Substitutions in an antibody Fv against a MerR family regulator

The target was a MerR family transcriptional regulator from Mycobacteriaceae.

Target sequence: MSEYRLEDLARISGVSARNIRAYRERGLLDSPRRVGRSAYYGERHLAQLTAISQLLAKGFNSAHIAEFFAGLRSGKDLSEASGSTRRTGADQTHRRST

Starting Fv, with heavy chain (HC) and light chain (LC) each numbered sequentially: VH: EVKLLESGPGLVQPSQTLSLTCTVSGFSLTGYAVSWVRQPPGKGLEWIAAIWINGSADYNSALKSRLSINRDTSKSQVFLKMNSLQTEDTAIYFCTRLSLIPILPYWGPGTMVTVSS VL: DIQMTQSPPSLSASLGDKVTITCQASQDVGFLLAWYQQKPGKAPRQLIRYVSILVLGTPSRFSGSGSGRDFSFSISNVASEDIASYYCLQFNFPFTFGAGTKLEIK

Here is the predicted structure of the unmutated complex.
């Protein structure tokens, strides 16, 4: 997997390092992997920045973008649930025992 | 209550320009995007254009050269124009609204457009 | 634009069957996929968003799964009210529908 330092992520994504930090502080971008004092970003972060940039270009605000990523996480979690994981959802309250 | 209603000419001749209007209520066009989707008789759905909350537009690339989407936010209207109509453009045209981002949960009833000489 | 290949184009099922419809994207769309139901003469209705999240009012016998390029939609215990056409939509701009699947009861 390719890993990028902040300045390289900014160059590749076209998003300023200042804006990348701001998106992290607002919870829109996942935290980097840390090795000592160094932070490393991966393809996931590049995909997130691409999505953020596209949505901003359409006039969506931070709340819209946060909800978009919340939907993605929920869909991913439901799709990846194992048979040993208890199910919870808005349509029922029972859970599958493990 | 969110509502969308399409209006258009019904019958149009080949080579002419189609003009469709989507009139919306229950939301502001400055807060939500609107999209157009068409369905030829007996066939599937085809997304054709969207106008985003900042007024920028995106189009289906196969149709882009013939399409224009615009809006009048003060009248709660979205407009679709399609040039150089052919019989293959015969379809029901729906306008839709995105909820928060980017799915199409609200649809108008559609308006039939027949392209025939 | 991203192409969506939906299979099968039609299905014939008995009441109580489980049926499965698939969509394949020409490129990775992550979890940006929804499923729609359309009854004759009506506008489509959204059933599932983000691959697997049921929209409020969608019966629990409907389900979705997949990621990336390969997606599935299933109806358990098919009922007569499920007679409709079903479409996937990828929404990793610009939007693309699958060609649809017509479900009939035999």
């Amino acid at each position: 997997m390719s890993e990028y330092r902040l300045e390289d992520l900014a160059r590749i994504s076209g998003v300023s390092a200042r804006n990348i930090r701001a998106y992290r502080e607002r919870g829109l971008l996942d935290s980097p992997r840390r090795v000592g004092r160094s932070a490393y970003y991966g393809e996931r972060h590049l995909a997130q920045l691409t999505a953020i940039s596209q949505l901003l270009a359409k006039g969506f605000n931070s709340a819209h973008i946060a909800e978009f990523f919340a939907g993605l996480r929920s869909g991913k979690d439901l799709s990846e649930a194992s048979g040993s994981t208890r199910r919870t959802g808005a349509d029922q309250t029972h859970r599958r025992s493990t | 209550e969110v509502k969308l209603l399409e209006s258009g000419p019904g019958l149009v001749q080949p080579s002419q320009t189609l003009s469709l209007t989507c009139t919306v209520s229950g939301f502001s066009l400055t807060g939500y995007a609107v999209s157009w989707v068409r369905q030829p008789p007996g066939k599937g759905l085809e997304w054709i254009a969207a106008i985003w909350i900042n007024g920028s537009a995106d189009y289906n690339s196969a149709l882009k050269s013939r399409l224009s989407i615009n809006r009048d936010t003060s009248k709660s209207q979205v407009f679709l124009k399609m040039n150089s109509l052919q019989t293959e453009d015969t379809a029901i045209y729906f306008c839709t609204r995105l909820s928060l981002i980017p799915i199409l949960p609200y649809w108008g009833p559609g308006t039939m457009v027949t392209v025939s000489s | 634009d991203i192409q969506m290949t939906q299979s099968p184009p039609s299905l014939s099922a008995s009441l109580g069957d489980k049926v499965t419809i698939t969509c394949q994207a020409s490129q990775d769309v992550g979890f940006l996929l929804a499923w729609y139901q359309q009854k004759p003469g009506k506008a489509p209705r959204q059933l599932i968003r983000y691959v697997s999240i049921l929209v409020l009012g969608t019966p629990s016998r409907f389900s979705g799964s997949g990621s990336g390029r390969d997606f599935s939609f299933s109806i358990s215990n098919v009922a007569s009210e499920d007679i409709a056409s079903y479409y996937c939509l990828q929404f990793n701009f610009p939007f693309t529908f699958g060609a649809g699947t017509k479900l009939e009861i035999k």

All structures and binding effects described here were computed, not measured.

Step 1 was HC I101V in CDR-H3, and binding was expected to decrease relative to the starting design, the first template. Isoleucine had reached target L55, F60, H64 and F68, whereas valine only grazed E67 and F68. The pose moved and HC P102 lost target F68, so in this background the cost was probably reduced hydrophobic coverage.

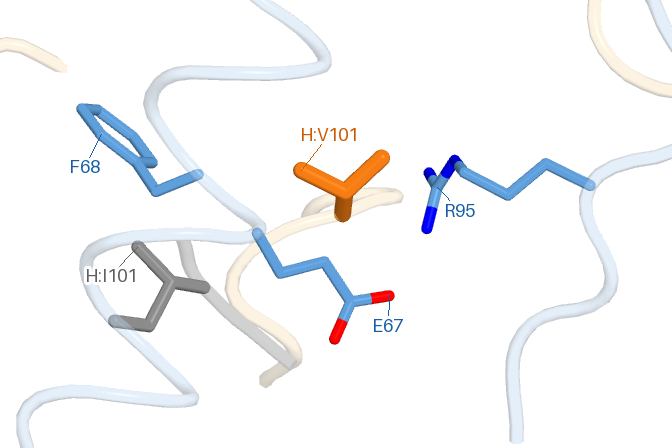
HC I101V near target E67 and F68, with the old binder overlaid on the new pose, the old side chain gray, the new one orange and target residues blue. The close-ups each come from a single predicted structure, whose polar contacts are dashed; the discussion ignores those that don't recur across predictions.

In step 2, HC I53L in CDR-H2 made for a better predicted binder, which became the template. Both residues formed a backbone hydrogen bond with target K58 and lay against G59 and F60. The pose shifted, but these unchanged contacts did not explain the gain.

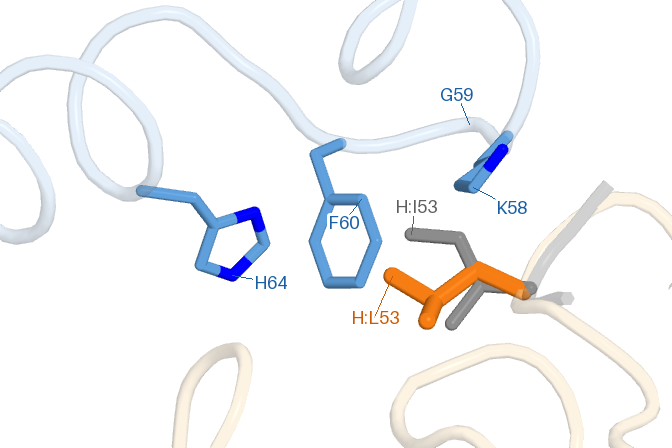
HC I53L with target K58, G59, F60 and H64.

In step 3, the binder carrying HC L100I showed about the same predicted affinity as the template, which was kept. Either isomer at this CDR-H3 position rested on target H64 and E67. The pose moved and LC Y50 gained a hydrogen bond to the backbone of target F68, without evident benefit.

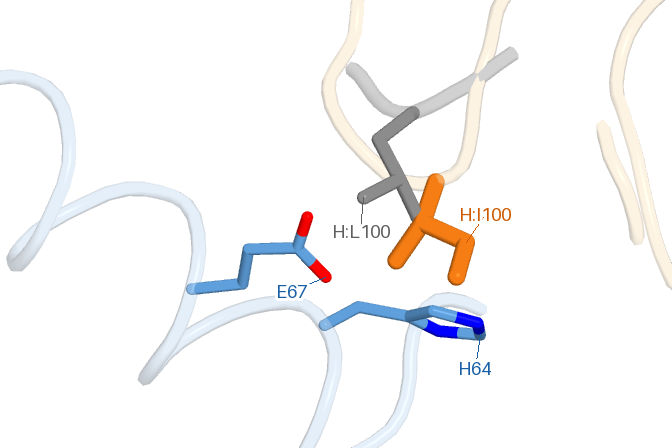
HC L100I with target H64 and E67.

With HC L100F + LC Y50L in step 4, predicted binding suffered badly. The leucine had touched target H64 and E67, and the CDR-L2 tyrosine had covered G71 and L72. The variant could not be placed reliably, so either the added ring or the removed one might have been responsible.

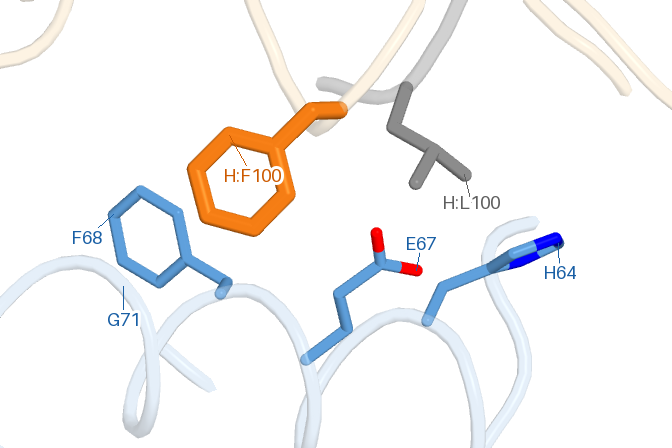
HC L100F with target H64, E67, F68 and G71.

Under HC W52L + HC S56Y + LC S52V in step 5, the modelled interface became much weaker. In CDR-H2, W52 had lain against target K58 and F60, while S56 skimmed A57 and K58. LC S52 had hydrogen-bonded to the backbone of target G75 and touched L78. Losing the broad tryptophan surface was one plausible cause, but no dependable pose emerged to support that.

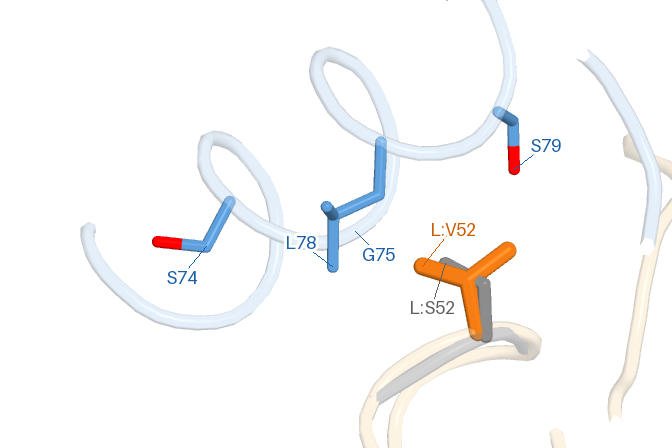
LC S52V overlaid on the earlier pose, with target S74, G75, L78 and S79.

Step 6, the binder with LC L32D, was predicted to be a far weaker hit than the template. This CDR-L1 leucine had sat against target F68 and L72. The new pose was uncertain, but the likely problem was a carboxylate shedding water beside two hydrophobic side chains that could not compensate its charge.

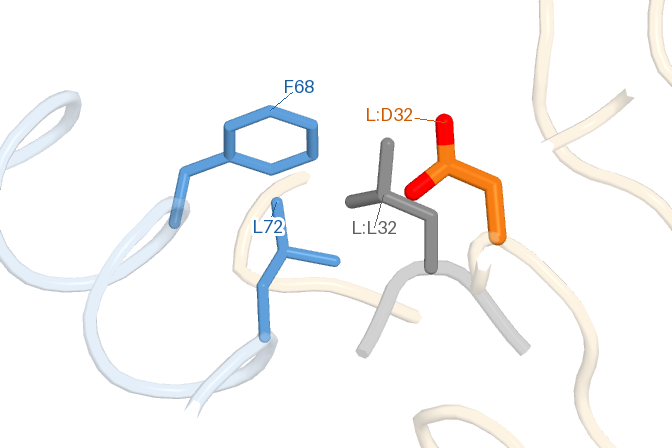
LC L32D with target F68 and L72.

Once HC L53V + LC L32I + LC I53L was introduced in step 7, binding was expected to fall sharply. HC L53 had contacted target K58, G59 and F60, LC L32 had met F68 and L72, and LC I53 had met S74 and G75. All three stayed aliphatic, suggesting that length and branching mattered, although no trustworthy pose showed where.

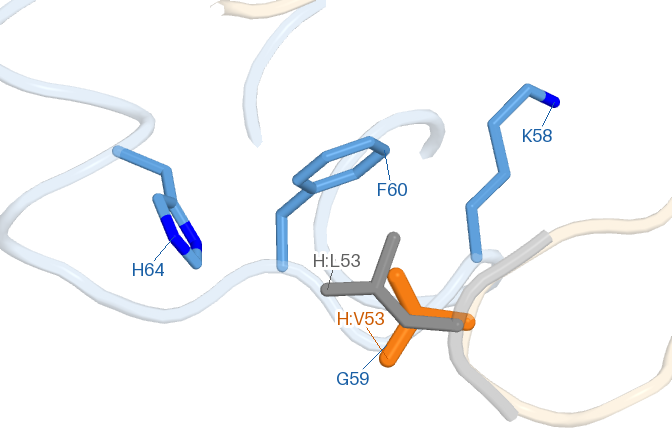
HC L53V overlaid on the earlier pose, with target K58, G59 and F60.

In step 8, HC L53S + HC P102V made for a much worse predicted binder. Serine removed the nonpolar bulk that had faced target G59 and F60. The proline had no consistent target contact in this template, but its ring might have shaped CDR-H3. With the pose unresolved, both explanations remained open.

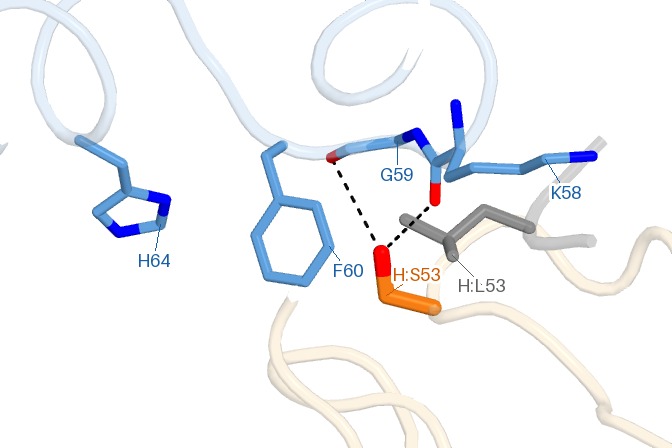
HC L53S with target K58, G59, F60 and H64.

In step 9, the binder carrying HC I101V + LC L32T showed a gain in predicted affinity and replaced the step 2 design as the template. HC position 101 traded target L55, F60 and F68 for E67, while the LC threonine kept F68 but let go of L72. In the shifted pose, LC S52 reached target S79, and HC L100 lay against L55, F60, H64 and F68.

That handover of the hydrophobic patch to a neighbour may explain why the valine that hurt in step 1 was acceptable here. Threonine, unlike the earlier aspartate, also brought a methyl group and no charge. Neither substitution could be credited alone.

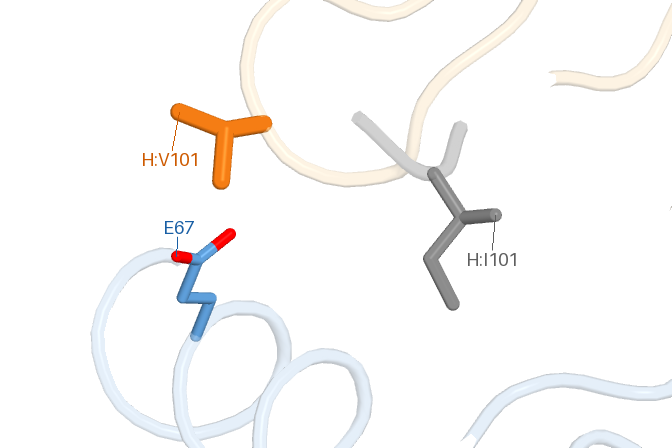
HC I101V near target E67, with the old binder overlaid on the new pose.

With HC S56T + LC I53Q + LC F91W in step 10, predicted binding suffered. The threonine stayed as marginal as serine near target A57 and K58. The glutamine exchanged packing at target S74 and G75 for a hydrogen bond to S74 and contact with L78, and the larger CDR-L3 ring settled onto F68. However, LC Y50 lost target F68 and LC S52 lost S79, which may have outweighed those additions.

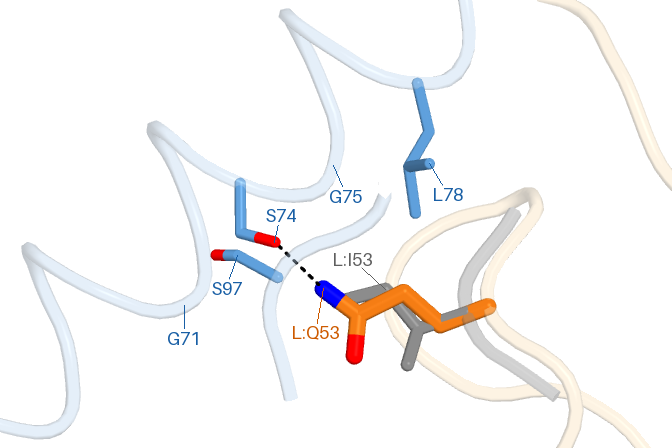
LC I53Q with target G71, S74, G75 and L78.

Under HC L100V + LC F31L in step 11, the modelled interface became neither clearly stronger nor weaker, and the template stayed. The shorter valine kept target H64 and picked up E67, but gave up L55, F60 and F68. The CDR-L1 leucine added target L72 to G75 and K76. LC Y50 gained a hydrogen bond to the target F68 backbone while LC S52 lost S79, so gains and losses possibly cancelled.

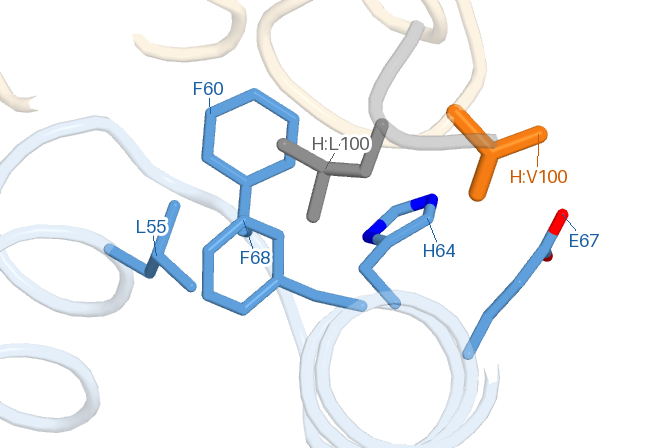
HC L100V with target L55, F60, H64, E67 and F68.

Step 12, the binder with HC L100M + LC F31M + LC P94L, was a stronger predicted hit and became the template. HC M100 only brushed target F60 and H64, a looser fit than leucine's. LC M31 added target L72 to G75 and K76, perhaps because a flexible chain followed the helix better than a rigid ring. LC position 94, in CDR-L3, made no lasting contact before or after.

Elsewhere, HC V101 gained target F68, the backbone of framework residue LC G66 hydrogen-bonded to target S79, and LC F93 swapped target K58 for A51. The benefit may have come from this wider adjustment and could not be assigned to one substitution.

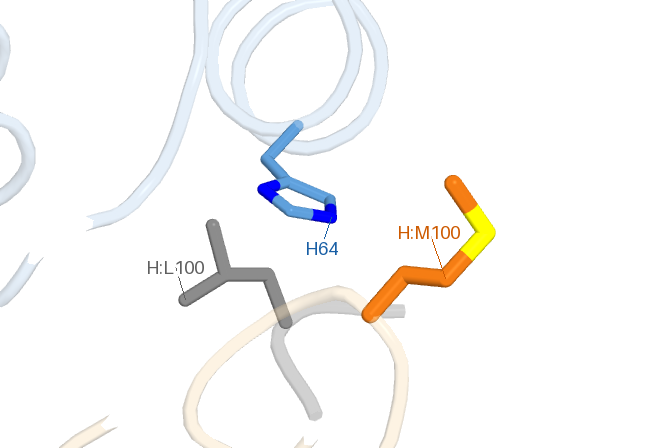
HC L100M near target H64, with the old binder overlaid on the new pose.

Once LC S52V was tried alone in step 13, binding was expected to stay about level, and the serine was retained. Valine replaced the hydrogen bond to target G75 with packing, kept L78 and lost S79. LC I53 gained target L78, while LC M31, Y50 and G66 lost their links to L72, F68 and S79, respectively. This tolerance hinted that the HC substitutions drove the drop in step 5, though the template differed.

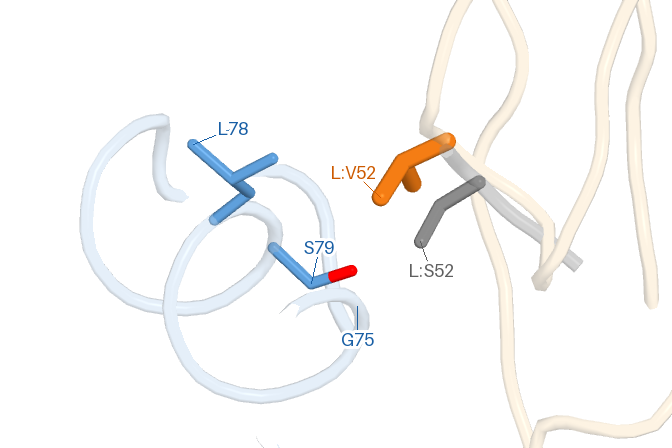
LC S52V with target G75, L78 and S79.

In step 14, LC I53T made for an essentially unchanged predicted binder and was not carried forward. Isoleucine had rested on target S74 and G75, whereas threonine made only glancing contact with those and L78. Close packing from this CDR-L2 position therefore seemed dispensable.

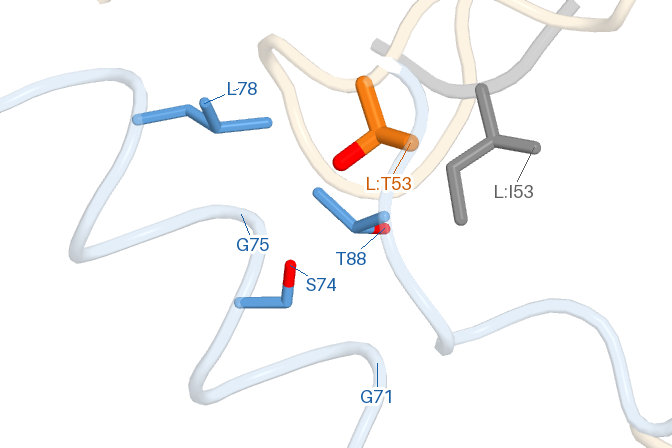
LC I53T with target G71, S74, G75 and L78.

In step 15, the binder carrying HC M100I + HC V101I showed no real change in predicted affinity, so the template stood. HC I100 sat more firmly on target H64 and took up E67, while HC I101 kept F68 and released E67. The neighbours apparently just redistributed much the same surface.

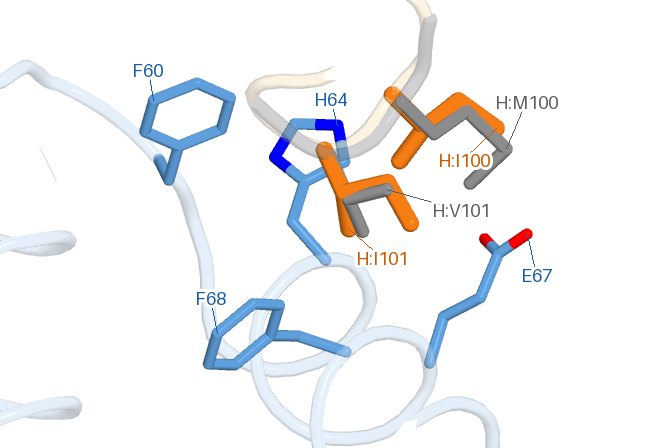
HC M100I + HC V101I with target F60, H64, E67 and F68.

The best design overall came from step 12, carrying HC I53L + HC L100M + HC I101V + LC F31M + LC L32T + LC P94L. It was predicted to bind far better than the start, with a confidently modelled interface.

Final sequence: VH: EVKLLESGPGLVQPSQTLSLTCTVSGFSLTGYAVSWVRQPPGKGLEWIAAIWLNGSADYNSALKSRLSINRDTSKSQVFLKMNSLQTEDTAIYFCTRLSMVPILPYWGPGTMVTVSS VL: DIQMTQSPPSLSASLGDKVTITCQASQDVGMTLAWYQQKPGKAPRQLIRYVSILVLGTPSRFSGSGSGRDFSFSISNVASEDIASYYCLQFNFLFTFGAGTKLEIK

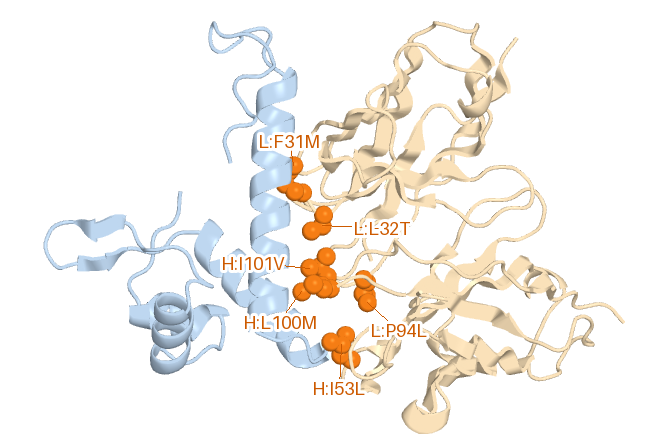
The final complex, with the target pale blue, the binder pale orange and side chains that differ from the start as orange spheres.

The predictions favored a CDR-H2 grip on the target's A57 to F60 segment: tryptophan at HC 52, leucine at HC 53, hydrogen bonds from HC N54 to the target backbone, and a salt bridge from HC D58 to target K58. Of these, only position 53 was varied alone. Along the target helix from H64 to S79, they favored medium-sized nonpolar residues at HC 100 and 101, methionine at LC 31 and an uncharged residue such as threonine at LC 32, with aromatic LC Y50 and F93 also meeting target F68. LC 52 accepted serine or valine, and LC 53 isoleucine or threonine.

The clearest thing to avoid was aspartate at LC 32, beside target F68 and L72. The predictions also disfavored combinations that shortened HC L53 or removed the ring of HC W52 or LC Y50. Choices in CDR-H3 were best judged together with the rest of the binder, since the same substitution appeared in both a predicted loss and a predicted gain.